Q: What is the target, and where does the binder sit on it? Here are the starting sequences.

Target: MAITNSTFVDAVNRNYELVNKYLHYGMDVVPRVTWASVDTNEFIAEWLVTSDYISSTGCIDEGCLGTITDNTTAMLIGSLVPGDKSVSTSISVQGVSPIAPQTTVEIWCRMSNRGTKQPHATAVFRDKLDPSRIYAVGTHTKFFKTGLVETQPKM

Binder: GDFRVRVEVERQPNGTLNIRMDVDPLDDDDLFSDDVSDIFGLAFFFIFRHADEIDDLVIDLEVFDRP

Predicted structure:
């Protein structure tokens, strides 16, 4: 099989995907958004916990919740503050109750502030069948290069 | 660019972890490097690999980006 520029590019990108998978543990978890509100800057997503991210304790690893917090809140922030280059500067996860495999988790994401340069968002991980059962709370602070000073629609 | 990473992990009585991770740039020119997001993934993976061994952990590092 001959190596061309396109097959070499594909191989390099595939290697980056493998490295990112190990470097970005939990990145292949893609919760499904089931409800969203622009007026309140929030959405709810669902995630069926599989055995892929279960630690030796028999429950979900909080590092995975960190990655999911990163990804889901970034999707919210990006949908509400489009178009600027940004970076994460803080991510936290507070474990509240262990999550067993095959649990359907509801992830309630909302912006807690809409600063011009440093938006902050939270993700509440809770049971879909009993939303009063909180599993974890994640937070994410991003920093935007230009500071989206025009975060309101122009009239 | 160069940045400082602080990771704090605390094991709770019910067996769950509290994780806090903060990144500060050391060089204003490279705040938006792809390496910053790689650090979050590496830290979460490290926590996964060592979950049984972690009670209270603080990591405070300076990371030097090489062009």
């Amino acid at each position: 099989m001959a190596i061309t520029n396109s097959t070499f590019v594909d191989a390099v990108n595939r290697n980056y995907e493998l490295v990112n998978k190990y470097l970005h543990y939990g990145m292949d978890v893609v919760p499904r958004v089931t409800w969203a509100s622009v007026d309140t800057n929030e959405f709810i997503a669902e995630w069926l916990v599989t055995s892929d991210y279960i630690s030796s304790t028999g429950c979900i690893d909080e590092g995975c919740l960190g990655t999911i917090t990163d990804n889901t809140t970034a999707m919210l922030i990006g949908s509400l503050v489009p178009g600027d280059k940004s970076v994460s500067t803080s991510i936290s996860v507070q474990g509240v109750s262990p999550i067993a495999p095959q649990t359907t988790v509801e992830i309630w994401c909302r912006m807690s502030n809409r600063g011009t340069k440093q938006p902050h968002a939270t993700a509440v991980f809770r049971d879909k069948l009993d939303p009063s059962r909180i599993y974890a709370v994640g937070t994410h602070t991003k920093f935007f290069k230009t500071g989206l000073v025009e975060t309101q629609p122009k009239m | 660019g160069d940045f400082r990473v602080r990771v704090e992990v605390e094991r709770q009585p019910n067996g769950t972890l509290n994780i806090r991770m903060d990144v500060d740039p050391l060089d204003d020119d490279d705040l938006f490097s792809d390496d910053v997001s790689d650090i979050f993934g590496l830290a979460f993976f490290f926590i996964f690999r060592h979950a049984d061994e972690i009670d209270d952990l603080v990591i405070d590092l300076e990371v030097f980006d090489r062009p």

A: The target is a thioesterase domain-containing protein from Kickxellaceae, possibly just one domain of it. The site centres on an exposed strand, target Ser86 to Gly95, with a helix and loops alongside. The 67-residue minibinder pairs its second strand with that strand and lays its helix near target Gly63. None of these binders has been made or assayed, so all structures and outcomes are computed.

Q: Is the binder's p.Phe32Trp variant predicted to bind more strongly?

A: No, it appears comparable. In a binder loop, tryptophan covers the same patch as phenylalanine, target Lys85 to Val87 and Phe143 to Lys145. The larger ring finds no new partner, and the parent sequence stays.

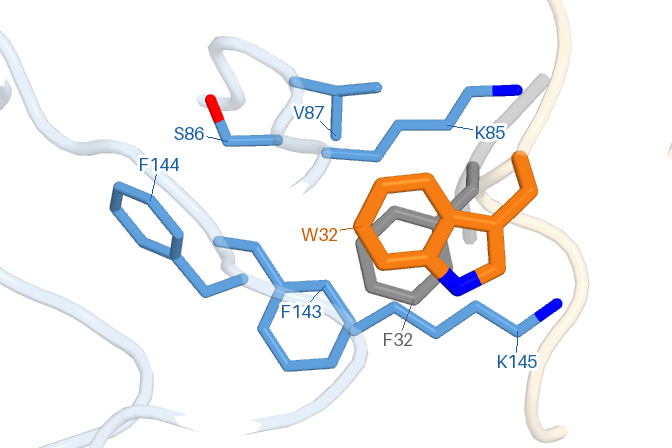
Binder p.Phe32Trp near target Val87, Phe143 and Lys145, with the old side chain gray, the new one orange and target residues blue. In every panel, a dashed line is a polar contact in that particular model; the text counts only contacts that most of the models share.

Q: Is the interaction likely to be reinforced by p.Phe48His?

A: Yes, likely reinforced. On the binder helix, phenylalanine rests against target Tyr25 and Asp61. Histidine leaves Tyr25, meets target Met27 and Gly63, and hydrogen-bonds to Asp61. Neighbouring contacts shift too, but a polar ring plausibly suits that carboxylate better than a purely hydrophobic one. This candidate becomes the parent sequence.

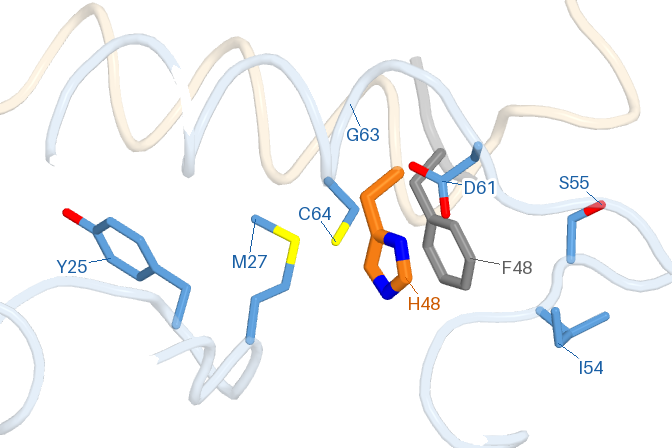
Binder p.Phe48His among target Tyr25, Met27, Asp61 and Gly63.

Q: Does combining p.Gln12Glu, p.Leu31Met and p.Ala51Val gain or lose affinity?

A: Neither; predicted affinity is conserved. Glutamate in the first strand loses glutamine's hydrogen bond to the target Gly95 backbone. Methionine in the loop keeps target Phe143 but loses Val87, while valine on the helix touches target Asp61 as alanine does. Binder Asp52 gains a bond to the target Ser56 backbone, possibly compensating. The parent sequence stays.

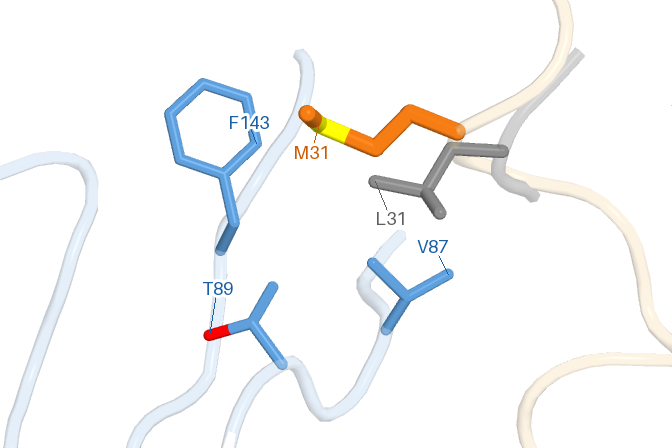
Binder p.Leu31Met beside target Val87, Thr89 and Phe143.

Q: Is a candidate with p.Asn14Ser, p.Ile19Val and p.Leu42Asp predicted to bind more strongly?

A: No, it appears comparable, so none is kept. The shorter serine loses asparagine's loop hydrogen bond to the target Val96 backbone. Valine gives up contact with target Glu62 but preserves strand pairing with Val93. On the helix, aspartate trades packing against target Tyr25 for a hydrogen bond to His24.

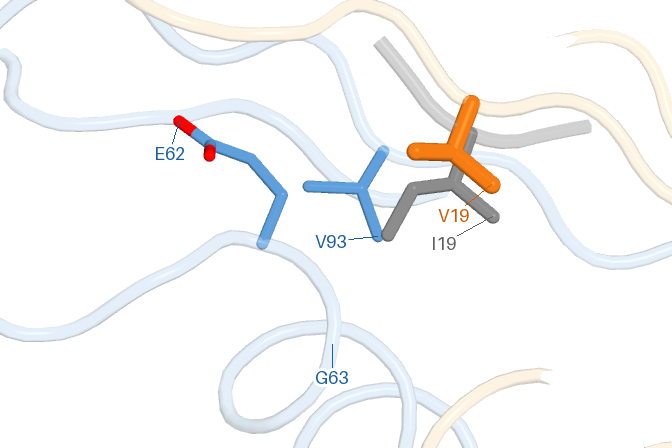
Binder p.Ile19Val near target Glu62, Gly63 and Val93.

Q: Are p.Asn14Leu and p.Leu42Gln likely to reinforce the interaction?

A: No, it is likely left as is. Leucine's side chain cannot hydrogen-bond to target Val96 and only grazes it, while glutamine leaves target Tyr25 without finding a steady partner. Both original contacts seem dispensable, though the parent sequence retains them.

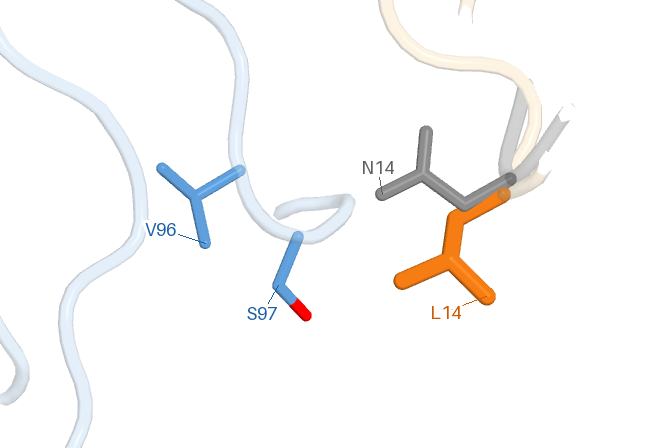
Binder p.Asn14Leu beside target Val96 and Ser97.

Q: Do p.Arg20Ser and p.Leu31Met together gain or lose affinity?

A: Neither; affinity is expected to hold. In this parent sequence, binder Arg20 on the pairing strand only brushes target Ile91 and Ser92, as does serine, so there is little to lose. Methionine again keeps target Phe143 without Val87. Neither mutation is kept.

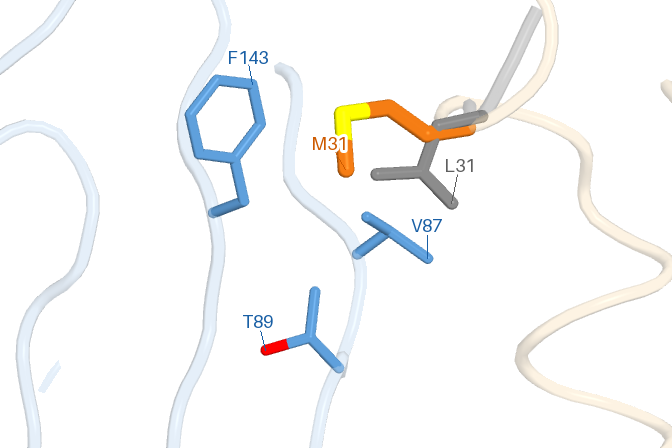
Binder p.Leu31Met near target Val87 and Phe143, with the old binder laid onto the new pose.

Q: Is the variant with p.Phe32Met and p.Ile47Leu predicted to bind more strongly?

A: No, it appears comparable. Methionine holds target Lys85, Ser86 and Lys145 but loses Val87, Phe143 and Phe144. On the helix, leucine only skims target Gly63, where isoleucine fits snugly. The aromatic ring's broad coverage seems less important than it looks. The parent sequence stays.

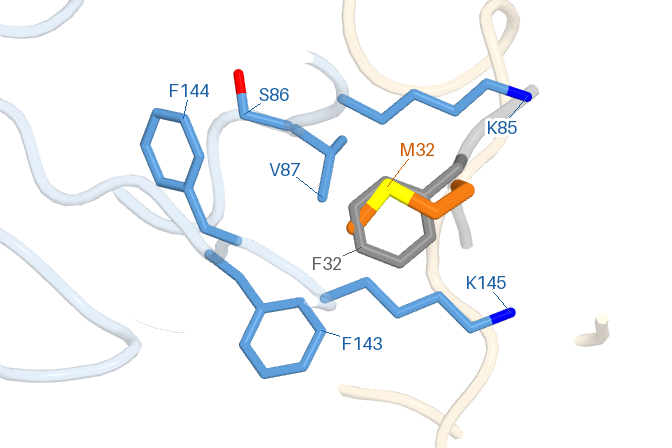
Binder p.Phe32Met near target Lys85 to Val87 and Phe143 to Lys145.

Q: Is the interaction likely to be reinforced by p.Gln12Leu and p.Phe44Met?

A: No, likely left as is, and neither is kept. Leucine forfeits the hydrogen bond to target Gly95. Methionine on the helix covers target Gly63, Gly66 and Ile91 just as phenylalanine does. Glycines leave room for a bulky neighbour, and a flexible hydrophobic chain apparently serves too.

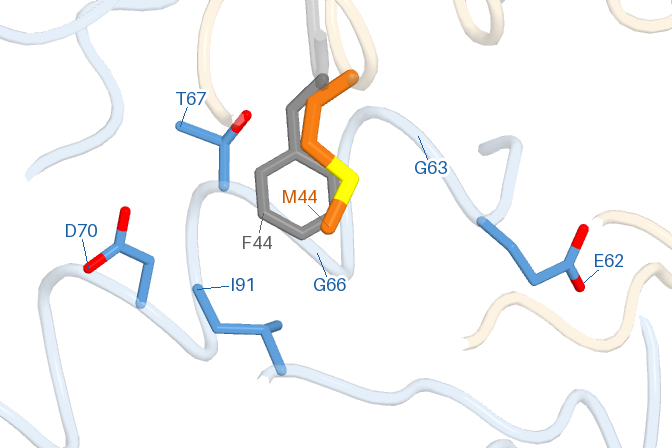
Binder p.Phe44Met beside target Gly63, Gly66 and Ile91.

Q: Does pairing p.Ile19Val with p.Phe32Leu gain or lose affinity?

A: Neither; computed affinity is conserved. Valine again loses target Glu62 while maintaining the backbone pairing with Val93. Leucine retains only target Val87 from phenylalanine's patch, further suggesting that this loop can manage without a ring. The parent sequence is unchanged.

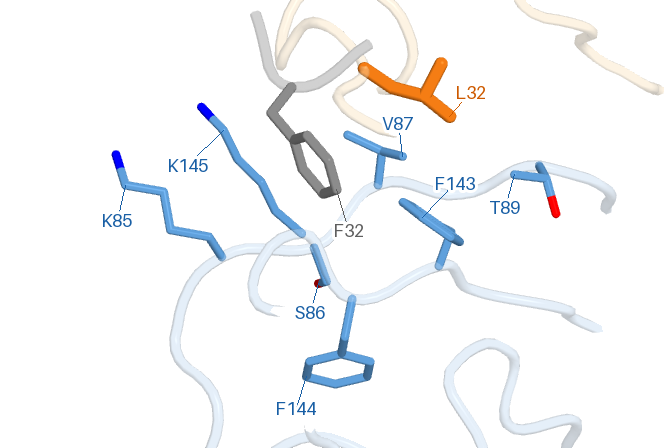
Binder p.Phe32Leu near target Val87, Phe143 and Lys145.

Q: Is a candidate with p.Leu17Asp and p.Phe32Thr predicted to bind more strongly?

A: No, it appears to bind more weakly, and it is set aside. On the pairing strand, leucine lies against target Glu62, and aspartate puts a negative charge beside that carboxylate. Threonine scarcely reaches target Val87, leaving the rest of phenylalanine's patch, and the pose shifts. Repulsion and lost packing are both plausible causes, but neither is isolated.

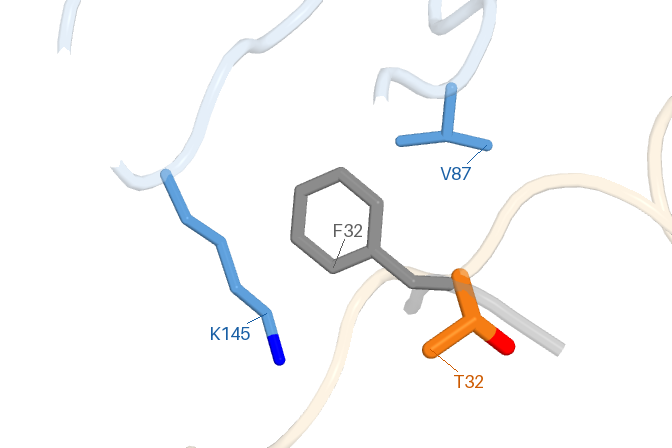
Binder p.Phe32Thr near target Val87 and Lys145, with the old binder laid onto the new pose.

Q: Are p.Ile19Val, p.Met21Val and p.Phe40Tyr likely to reinforce the interaction?

A: Yes, it is likely reinforced. The valines, whose branched shape suits strands, preserve pairing with target Val93 and Ile91, although position 19 loses target Glu62 and position 21 loses a backbone bond to target Ser90. On the helix, phenylalanine simply lies against target Ser88 to Ile91; tyrosine adds hydrogen bonding to the backbone of Ser88, Thr89 and Ser90. Binder Arg20 also bonds to target Ser90. The hydroxyl is an attractive explanation, but credit belongs to the group, and all three enter the parent sequence.

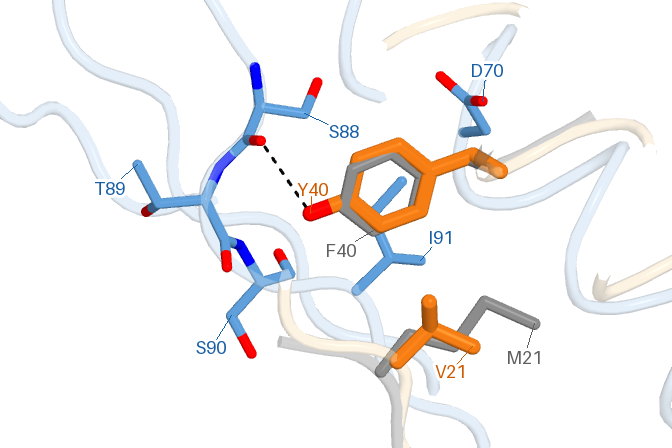
Binder p.Phe40Tyr and p.Met21Val beside target Ser88, Thr89, Ser90 and Ile91.

Q: Does combining p.Leu17Tyr, p.Asn18Lys and p.Ile47Val gain or lose affinity?

A: It is predicted to lose a great deal. In the parent sequence, these positions meet target Glu62 and Gly95, Gln94, and Gly63, respectively. The candidate has no reliable modelled placement, so its contacts cannot explain the loss. Larger side chains might disturb the pairing strand, but that is conjecture. None is kept.

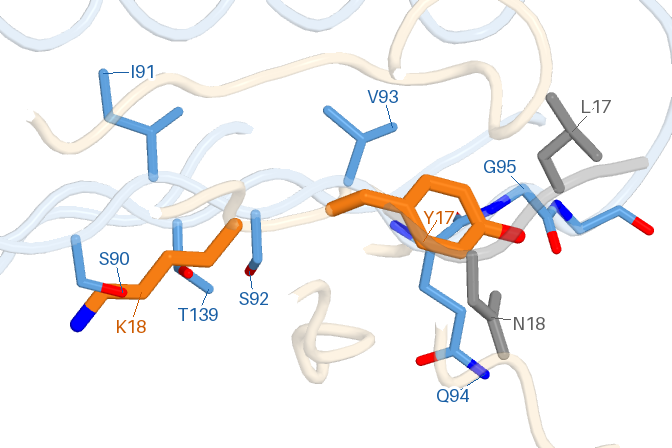
Binder p.Leu17Tyr and p.Asn18Lys near target Val93, Gln94 and Gly95, with the variant laid onto the earlier design's pose.

Q: Is the variant with p.Val19Thr and p.Phe45Tyr predicted to bind more strongly?

A: No, it appears to bind more weakly. Threonine still pairs with target Val93, and tyrosine on the helix still touches target Tyr25, so the contacts offer no explanation. Each mutation adds a hydroxyl without a new bond to the target, which might carry a cost on burial. The parent sequence stays.

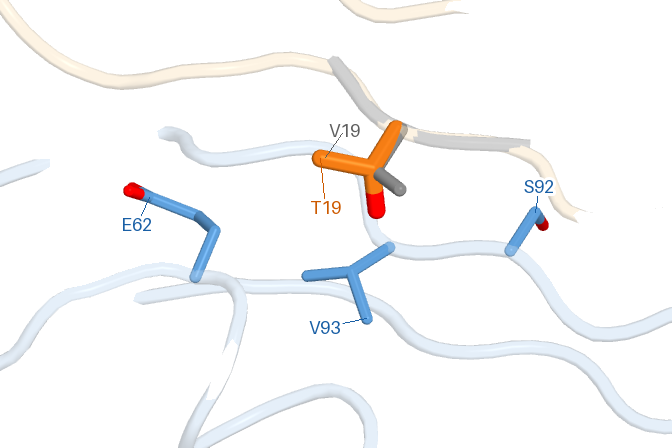
Binder p.Val19Thr near target Glu62, Ser92 and Val93.

Q: Is the interaction likely to be reinforced by p.Arg20Met, p.Tyr40Glu and p.Phe44Asn?

A: No, likely severely undermined. Methionine loses arginine's hydrogen bond to target Ser90. Glutamate loses tyrosine's backbone bonds and brings like charge close to target Asp70. Asparagine bonds to target Thr67 but abandons Ile91. Replacing both central rings with polar groups probably hurts, though the effects cannot be separated. The parent sequence stays.

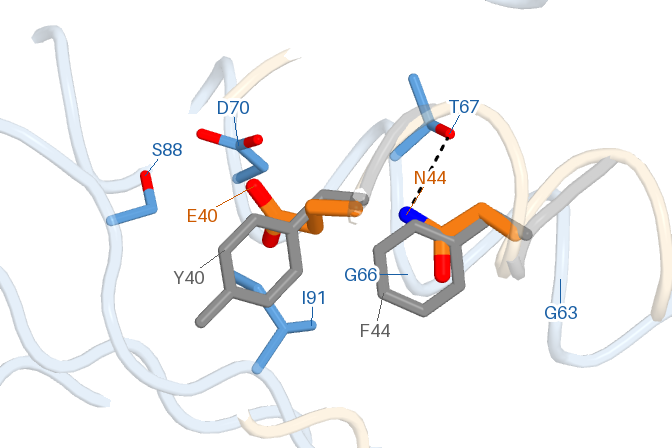
Binder p.Tyr40Glu and p.Phe44Asn near target Thr67, Asp70 and Ile91, with the old binder laid onto the new pose.

Q: Do p.Asn14Ser and p.Phe32Leu together gain or lose affinity?

A: Neither; predicted affinity is conserved. Serine again loses the bond to target Val96, and leucine narrows phenylalanine's coverage to target Val87 and Lys145. Both loops seem forgiving of these smaller residues. Neither mutation is carried forward here.

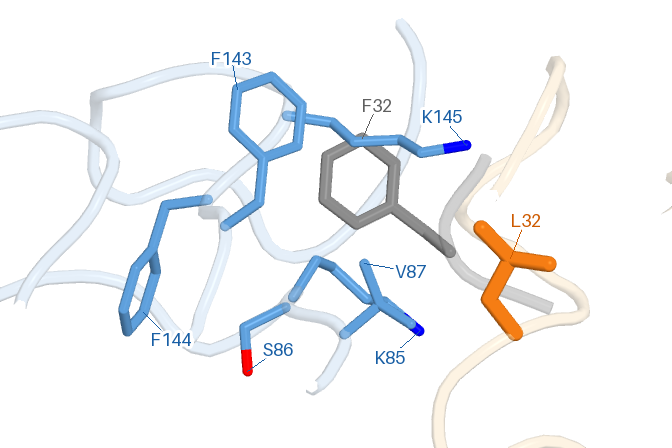
Binder p.Phe32Leu beside target Val87, Phe143 and Lys145.

Q: Is the p.Val7Ile variant predicted to bind more strongly?

A: No, it appears comparable. Neither residue makes lasting contact with the target from this spot in the first strand, so the extra carbon presumably has nothing to grip. The parent sequence stays.

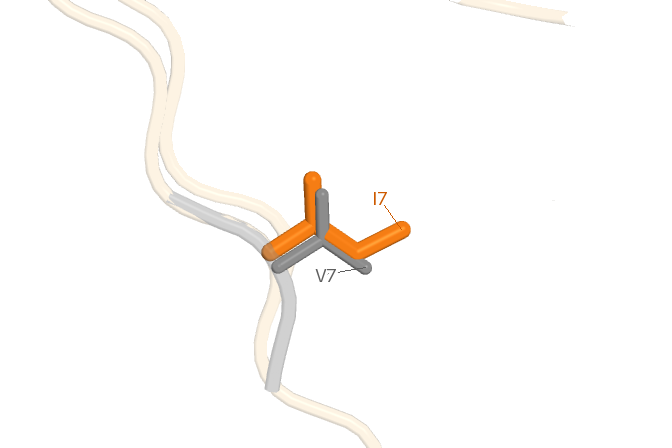
Binder p.Val7Ile, with no target residue close enough to be drawn.

Q: Are p.Asp29Ile and p.Phe32Leu likely to reinforce the interaction?

A: Yes, it is likely reinforced. Aspartate in the loop has no steady partner, whereas isoleucine settles against target Phe143, which position 32 now vacates. Leucine keeps target Val87, and its backbone bonds to target Lys145. Binder Asp30 gains a hydrogen bond to the target Thr146 backbone, and binder Asp34 forms a salt bridge with target Lys145. Earlier candidates containing p.Phe32Leu are neutral, which points toward the isoleucine or the combination, without isolating either. Both enter the parent sequence.

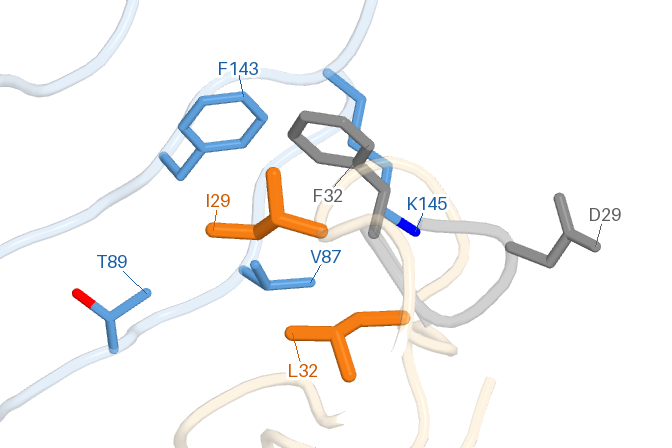
Binder p.Phe32Leu and p.Asp29Ile near target Val87, Phe143 and Lys145, with the old binder laid onto the new pose.

Q: Which design is best overall?

A: That last candidate, which carries p.Ile19Val, p.Met21Val, p.Asp29Ile, p.Phe32Leu, p.Phe40Tyr and p.Phe48His. It is predicted to bind far better than the starting design, with a confidently modelled interface.

Its sequence is: GDFRVRVEVERQPNGTLNVRVDVDPLDDIDLLSDDVSDIYGLAFFFIHRHADEIDDLVIDLEVFDRP

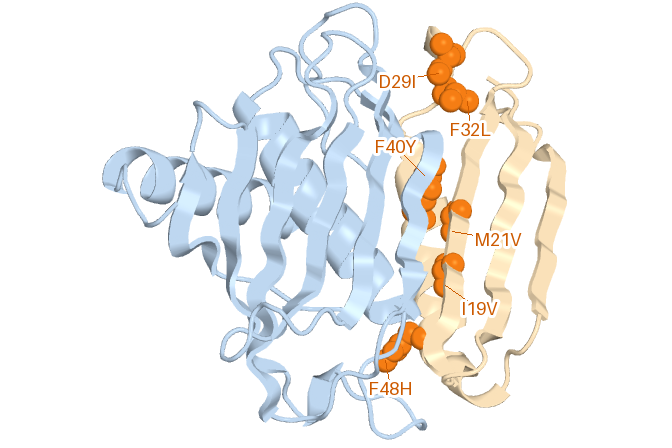
The whole final complex, with the target pale blue, the binder pale orange and side chains that differ from the start as orange spheres.

Q: What does this target want from a binder?

A: The predictions favor a strand whose backbone, at binder positions 17, 19, 21 and 23, pairs with target Gly95, Val93, Ile91 and Thr89, with leucine at 17 and valine fitting at 19 and 21. On the helix, they favor tyrosine at 40 to bond with the target backbone, a sizeable hydrophobe at 44 over target Gly63, Gly66 and Ile91, and histidine at 48 beside target Asp61, the only gain traced to a single mutation. In the loop, they favor aliphatic residues at 29 and 32 against target Phe143 and Val87, with an acidic residue at 34 near target Lys145. Binder positions 7, 12, 14, 31 and 42 look tolerant.

Every warning comes from combined mutations, but the predictions argue against acids facing target Glu62 or Asp70, small polar residues at binder positions 32 and 44, added bulk at 17 and 18, and extra hydroxyls at 19 and 45.